A minibinder against a putative thioesterase domain protein

The target, a putative thioesterase domain-containing protein from Pseudomonadota: MTPLDLEAYLHAHIPLSAAMQVQVEEMTEEHVRLSAPLAPNINHRETVFGGSASALSILTAWSLLHVRLSSAGVSAHLVIQSNRMEYLKPVACAFSARSTLADIGQWPGFLRMFHRRGKARIVVAAELLDDGVLAGRFEGEFVALANVES

The starting design, a 90-residue minibinder: NEEELEEMVRIFKSLAQSVKNRLERALEKKDVTDKELKKIKKDVKYAAKLHKKFSKAVKDKNPDLRKEMKEALKEVRKLLAELLKKRRKR

Predicted structure:
Amino acid sequence: MTPLDLEAYLHAHIPLSAAMQVQVEEMTEEHVRLSAPLAPNINHRETVFGGSASALSILTAWSLLHVRLSSAGVSAHLVIQSNRMEYLKPVACAFSARSTLADIGQWPGFLRMFHRRGKARIVVAAELLDDGVLAGRFEGEFVALANVES
Amino acid sequence: NEEELEEMVRIFKSLAQSVKNRLERALEKKDVTDKELKKIKKDVKYAAKLHKKFSKAVKDKNPDLRKEMKEALKEVRKLLAELLKKRRKR
């Protein structure tokens, strides 16, 4: 799976990500970084709409789990259970969000629980960035659910 | 397999649109670096590779879906040709 494959997948299955003009900038098993331009994500004060900032953070966190599950050959439905978003400073330009597992050590247990129970939870962190400078912090708890259809 | 074929075409069209967006942004720039051009050429080459793979899977099963992918790739190639022409005039 390439960055273009992930980008195409997001746009095709999550039309909002296409409307936001999301691009995949970095894609590894350790982190995913998504970017978006200001124009479709602008608010009335000419800064990034807070909803777009949190949506990009959710998308990059979801994408990291998608990449890791795909690499492990695991098919699952991913849903977000809860999240927090801290807005540290306004952003008035193109912006990005970079995800990591909050605790990489939880990954083996997460996979084991999913394989045994068909359901597992894991926390993903992300940073909102303005040209590499921290502008926000995100943390979300995701649930992986086994596909119940044959 | 009709659902799989429709999914493949949706993915390809989204990918082609992403490459078109990159090409359009590059055409708006005054200067496109060699590094940027190399990356865009790589993206177009990947789209062409994917088109060939998906066209084989669709074959005669759905001529309309096959045509949609062909037209999407044709637009990508047209924009690349425009970018190369613009760059040479600089």

The site centred on the target's N-terminal helix, which presented Leu4, Asp5, Glu7, Ala8, Tyr9, Ala12 and His13, and extended to Gln21 and the strand beyond it. The binder laid its first helix along this surface, from its own Glu7 to Arg25, while Asp43 and Tyr46 of its second helix met the target's Leu4 and Asp5, respectively. All structures here were predicted, and the effect of each mutation was inferred from those predictions rather than measured. Each variant was made from, and compared with, the best design up to that point, called the parent.

1. Alanine in place of Ser14, on the binder's first helix, was predicted to improve binding. The serine had rested against the target's Ala8, and the alanine did the same, although the binder's Ile11 slipped away from the target's Tyr9. No new contact accounted for the gain. A methyl group probably suited this small nonpolar patch better than a hydroxyl, and alanine also favors a helix more than serine does. This variant became the parent.

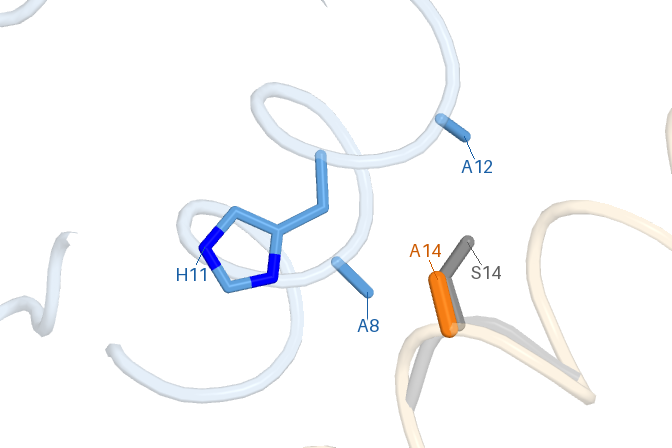
Alanine in place of Ser14 near the target's Ala8, His11 and Ala12, with the old side chain in gray, the new one in orange and target residues in blue. Only one of the repeated predictions is pictured each time, with dashes for its possible hydrogen bonds; the text follows the consensus of the predictions, so the two can differ.

2. With aspartate in place of the binder's Glu7 and valine in place of Leu15, the variant ranked far worse. The glutamate had hydrogen-bonded to the target's His13, whereas the aspartate found no lasting partner. Leu15 had covered the target's Leu4 and Ala8, and valine reached only Leu4. The binder's Ser18 also lost its hydrogen bond to the target's Glu7, while Arg22 gained one to the backbone of the target's Val24. Both new side chains were a carbon shorter, so lost reach was a plausible cause, though their effects could not be separated.

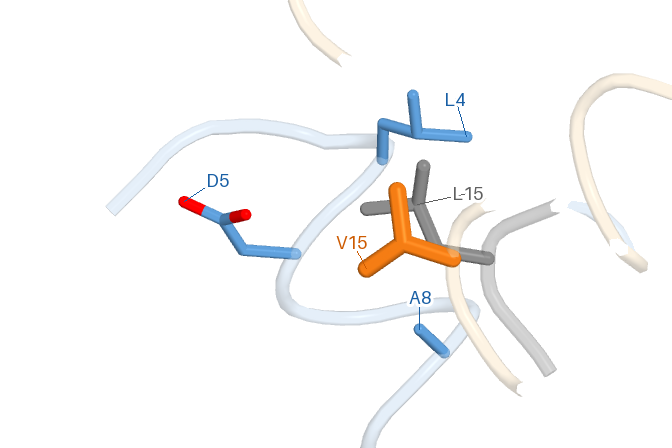
Valine in place of Leu15, with the target's Leu4, Asp5 and Ala8.

3. Tyrosine in place of Asp43 and asparagine in place of Tyr46, both on the second helix, sharply decreased predicted affinity. In the parent, Asp43 had lain against the target's Leu4, and Tyr46 had both leaned on the target's Asp5 and hydrogen-bonded to it. The variant could not be placed reliably on the target, so there were no new contacts to read. Asparagine may have been too short to stand in for the tyrosine, or the new ring at position 43 may have crowded the interface.

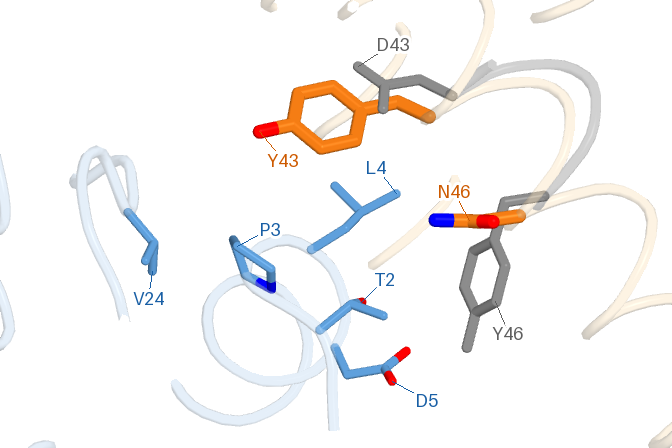
Tyrosine in place of Asp43 and asparagine in place of Tyr46, with the target's Thr2, Pro3, Leu4, Asp5 and Val24.

4. The variant with tyrosine in place of the binder's Glu7 and alanine in place of Arg10 ranked worse. The tyrosine preserved the hydrogen bond to the target's His13 and also lay against that residue. Alanine, however, gave up the contact that the long arginine side chain had made with the target's Ala12. That loss was the more visible defect, but the tyrosine was never tested alone and may have contributed.

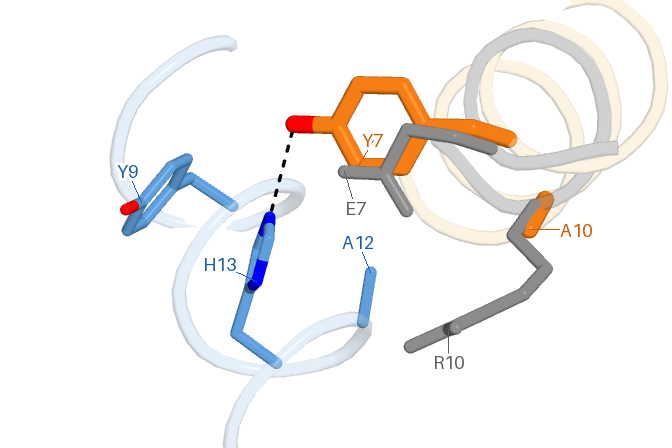
Tyrosine in place of Glu7 and alanine in place of Arg10, with the target's Tyr9, Ala12 and His13.

5. Glutamine in place of Arg10, together with tryptophan in place of Ile11, was predicted to impair binding severely. The glutamine did not hold the arginine's contact with the target's Ala12. Ile11 had only grazed the target's Ala8, Tyr9, Ala12 and His13, while the tryptophan pressed against Asp5, Ala8 and Tyr9. Meanwhile, the binder's Glu7 lost its hydrogen bond to the target's His13. The large ring may have won its contacts at the cost of unseating this end of the helix.

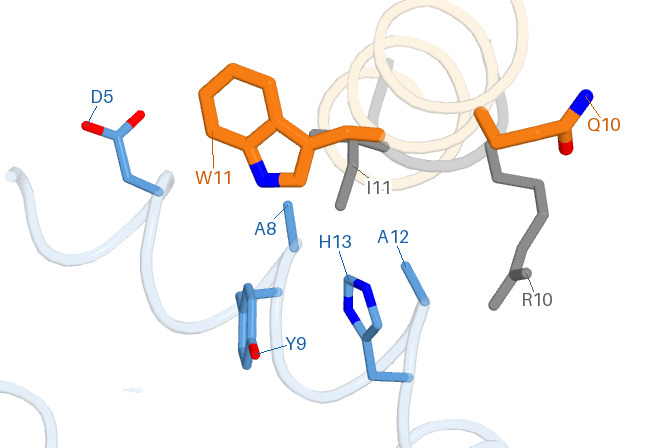
Glutamine in place of Arg10 and tryptophan in place of Ile11, with the target's Asp5, Ala8, Tyr9, Ala12 and His13.

6. Predicted affinity increased with lysine in place of Arg10 and methionine in place of Leu15. The lysine lay against the target's Ala12, as the arginine had, and added a hydrogen bond to its backbone. The methionine kept the leucine's contacts with the target's Leu4 and Ala8 and extended to Asp5. Elsewhere, the binder's Ile11 regained the target's Tyr9, and Arg25 lost a hydrogen bond to the target's Gln23. Either flexible side chain could have improved the fit, and both were carried forward in the new parent.

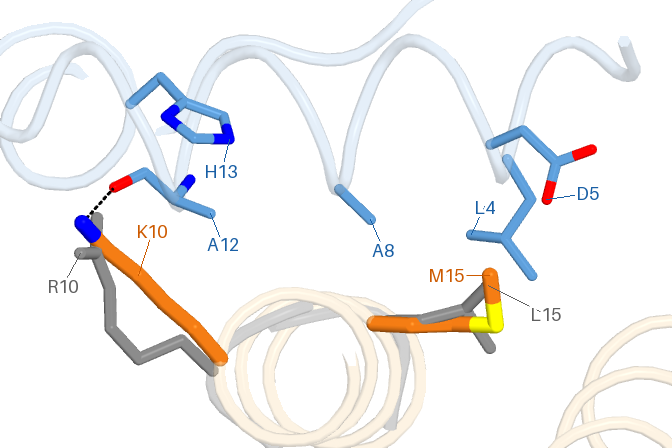
Lysine in place of Arg10 and methionine in place of Leu15, with the target's Leu4, Asp5, Ala8, Ala12 and His13.

7. Lysine in place of Glu4 and lysine in place of Leu84 left the ranking essentially unchanged. These positions, on the binder's first and third helices, made no persistent contact with the target before or after. A charge reversal and an added charge away from the interface apparently mattered little, and the parent was retained.

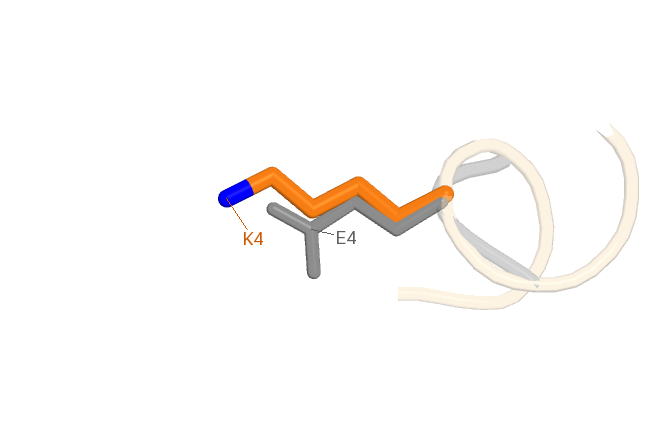
Lysine in place of Glu4, with no target residue close enough to be drawn.

8. A variant carrying glutamate in place of Arg22 and tryptophan in place of Tyr46 ranked far below the parent. Arg22 had formed a salt bridge with the target's Glu7, and Tyr46 had lain against the target's Thr2 and Asp5 while hydrogen-bonding to the latter. The prediction gave no trustworthy arrangement for the new complex. Glutamate would be expected to turn the attraction to the target's Glu7 into repulsion, and tryptophan lacks the tyrosine's hydroxyl, so either could have been responsible.

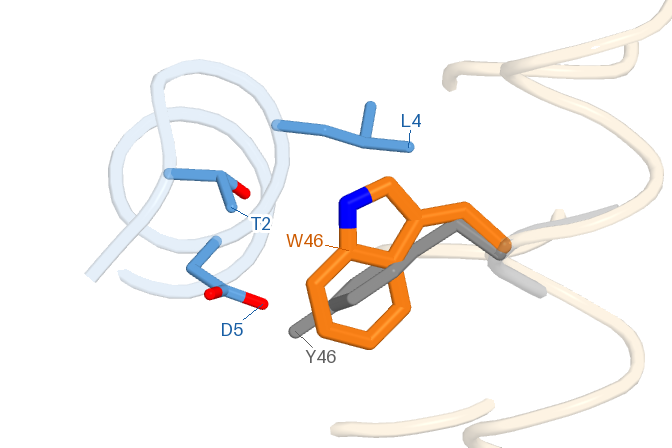
Tryptophan in place of Tyr46, with the variant laid onto the parent's pose beside the target's Thr2, Leu4 and Asp5.

9. Isoleucine in place of Asn21, on the first helix, and threonine in place of Leu50, on the second, were predicted to improve binding. Asn21 had made no regular contact, and the isoleucine only brushed the target's Gln23. Leu50 had been just within reach of the target's Asp5, and the threonine stood clear. The binder's Ser18 now nestled against the target's Glu7, while Asp43 left the target's Leu4. These small shifts did not clearly explain the gain or assign it to either mutation. The variant became the parent.

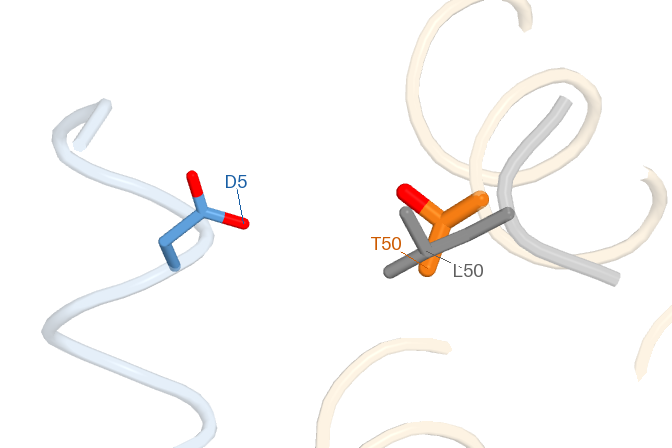
Threonine in place of Leu50, with the target's Asp5.

10. Phenylalanine in place of Ile11 and methionine in place of Tyr46 greatly decreased predicted affinity. The phenylalanine kept the isoleucine's contacts with the target's Ala8 and Tyr9 and spread to Asp5, much as tryptophan had. The methionine touched the target's Leu4 but gave up Thr2 and Asp5, including the tyrosine's hydrogen bond. The binder's Ser18 also lost a hydrogen bond to the target's His11. The added nonpolar contact evidently did not make up for the polar interactions lost.

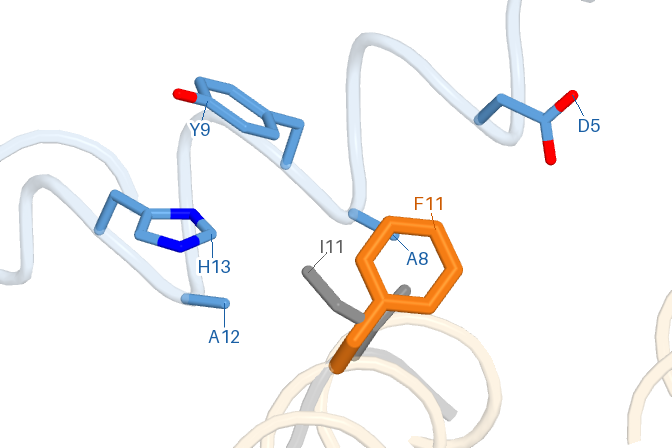
Phenylalanine in place of Ile11, with the target's Asp5, Ala8, Tyr9, Ala12 and His13.

11. With tyrosine in place of Lys10 and valine in place of Ile21, the design ranked much worse. The tyrosine still lay against the target's Ala12 but made no hydrogen bond to its backbone, and the valine lost the isoleucine's faint contact with the target's Gln23. The binder's Ile11 came away from the target's Ala8 and Tyr9 as well, suggesting that the neighboring ring had disturbed the seating of the helix.

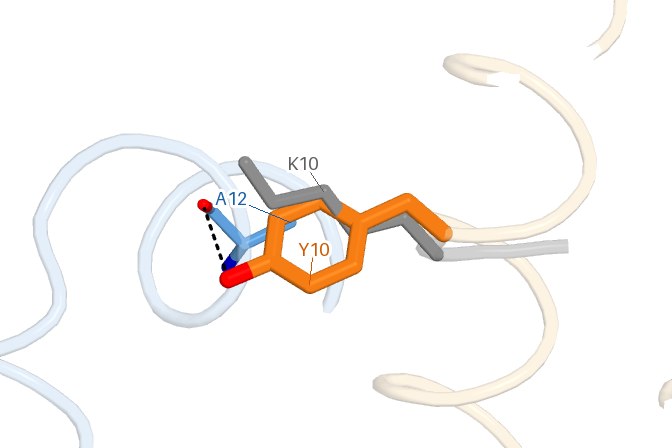
Tyrosine in place of Lys10, with the target's Ala12.

12. Isoleucine in place of the binder's Glu7, combined with tyrosine in place of Lys10, was predicted to impair binding greatly. Isoleucine has no polar side-chain group to replace the hydrogen bond with the target's His13, and it only skimmed that residue. The tyrosine again touched the target's Ala12 without bonding to its backbone. The binder's Ile11 once more lost the target's Ala8 and Tyr9, and Ala14 lost Ala12. The recurring disturbance at Ile11 pointed toward the tyrosine, although neither variant isolated it.

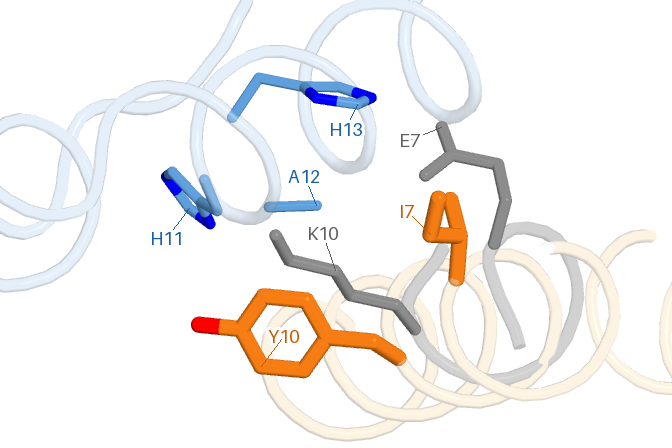
Isoleucine in place of Glu7 and tyrosine in place of Lys10, with the target's His11, Ala12 and His13.

13. Predicted affinity fell steeply with tryptophan in place of Lys10 and leucine in place of Tyr46. The position of the binder on the target became too uncertain for contacts to be assigned. The mutations removed the side chains that had hydrogen-bonded to the target's Ala12 backbone and to its Asp5, so they probably weakened both ends of the contact with the target helix at once.

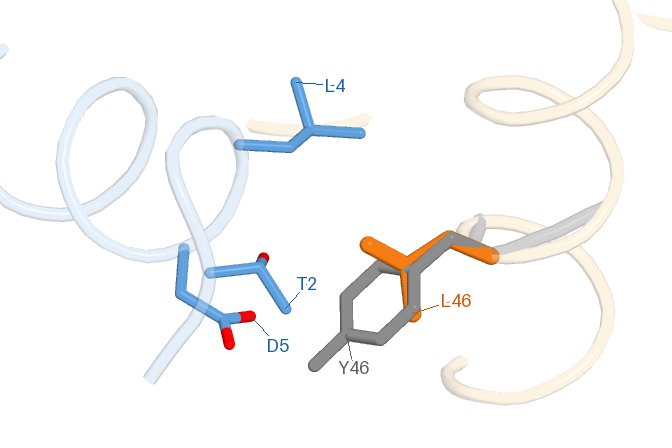
Leucine in place of Tyr46, with the variant laid onto the parent's pose beside the target's Thr2, Leu4 and Asp5.

14. Leucine in place of Ile11 ranked about level with the parent. It kept the contact with the target's Tyr9 but not with Ala8. The binder's Met15 also left the target's Ala8, and Ser18 no longer rested against the target's Glu7. Those losses carried no clear cost, suggesting that an aliphatic side chain of this size was adequate with either branching pattern. Isoleucine stayed in the parent.

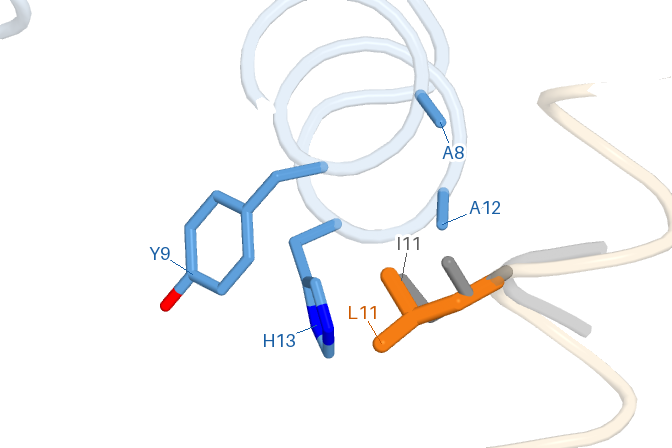
Leucine in place of Ile11, with the target's Ala8, Tyr9, Ala12 and His13.

15. The combination of serine in place of Lys10 and tryptophan in place of Tyr46 ranked far worse. No dependable binding arrangement emerged, as with the earlier variant containing Trp46. Serine was probably too short to reach the target's Ala12 as lysine had, and tryptophan could not present the same hydrogen-bonding geometry to the target's Asp5. Their separate costs remained unknown.

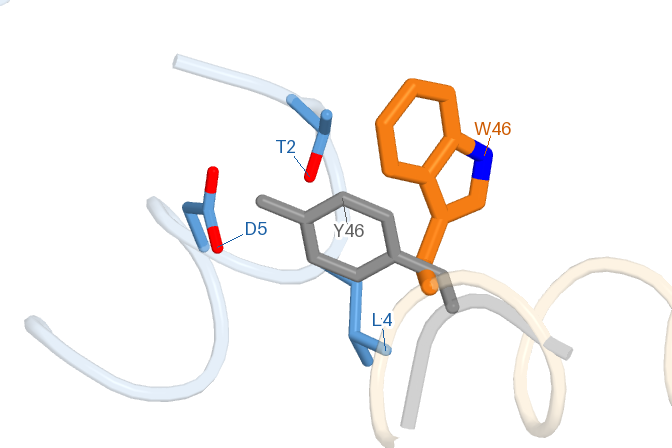
Tryptophan in place of Tyr46, with the target's Thr2, Leu4 and Asp5.

16. Tryptophan in place of Arg22, on its own, was predicted to impair binding severely. It retained the arginine's contact with the target's Gln23 but could not form the salt bridge to the target's Glu7. The binder's Arg25 gained a hydrogen bond to the target's Gln23 and Asp43 returned to Leu4, while Ile11 lost Ala8. Taken with the glutamate variant, this suggested that a positive charge facing the target's Glu7 was worth more than those peripheral gains.

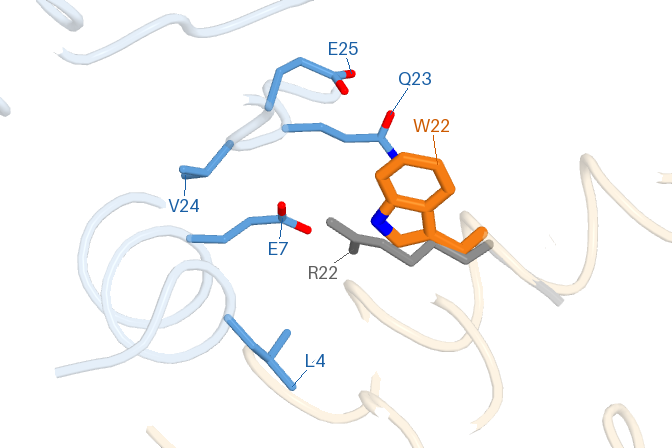
Tryptophan in place of Arg22, with the target's Leu4, Glu7, Gln23, Val24 and Glu25.

17. Leucine in place of Lys10 decreased predicted affinity. It still lay against the target's Ala12, but the backbone hydrogen bond was gone, as was the bond from the binder's Ser18 to the target's His11. This single mutation suggested that nonpolar contact was only part of the lysine's contribution. Its amino group probably mattered too, consistent with the poorer ranking of every other variant that replaced this lysine.

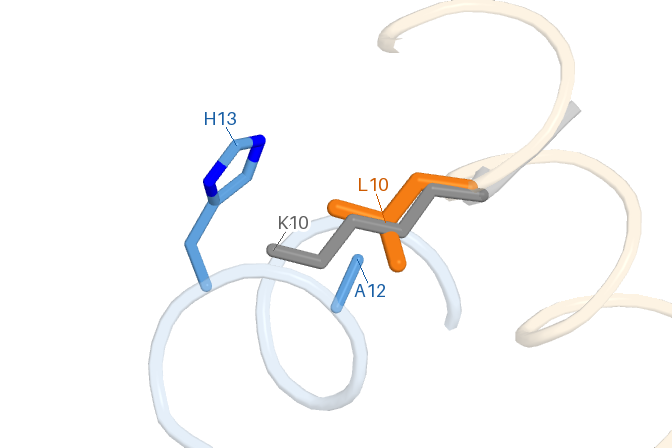
Leucine in place of Lys10, with the target's Ala12 and His13.

The best design overall was variant 9, which carried Lys10, Ala14, Met15, Ile21 and Thr50. It ranked far better than the starting design, and its interface was predicted with confidence.

Its sequence: NEEELEEMVKIFKAMAQSVKIRLERALEKKDVTDKELKKIKKDVKYAAKTHKKFSKAVKDKNPDLRKEMKEALKEVRKLLAELLKKRRKR

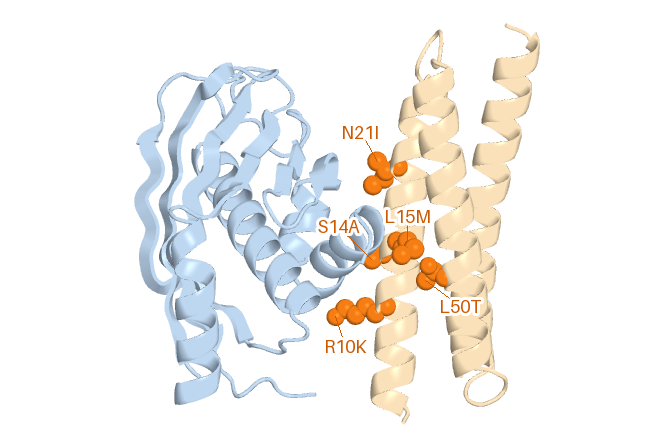
The final complex, with the target in pale blue, the binder in pale orange and the side chains that differ from the start as orange spheres.

The predictions favored a binder that covered the target's N-terminal helix with modest nonpolar side chains. At binder position 14 that meant alanine against the target's Ala8 and Ala12. At position 11 it meant isoleucine or leucine against Tyr9, and at 15 a methionine reaching Leu4 and Ala8, with the binder's Val19 also on Leu4. Ile21 and Thr50 were favored as a pair, for no clear structural reason.

Around that patch, the predictions favored polar side chains long enough to reach their partners. The best-supported were Arg22, for its salt bridge to the target's Glu7, and Lys10, for its hydrogen bond to the target's Ala12 backbone, since each fared worse when replaced alone. The binder's Tyr46 engaged the target's Thr2 and Asp5, and the binder's Glu7 engaged His13. Every variant that changed either ranked lower, though always with a second mutation present. Ser18, bonded to the target's Glu7 and His11, and Arg25, bonded to Gln21, completed the interface but were not varied.

On this evidence, the changes to avoid were removing the positive charge at binder position 22 or 10, replacing Tyr46, and probably shortening the side chains at 7 and 15 or putting aromatic rings at 10 and 11. Extra bulk against the target did not compensate for lost hydrogen bonds or the lost salt bridge in these predictions.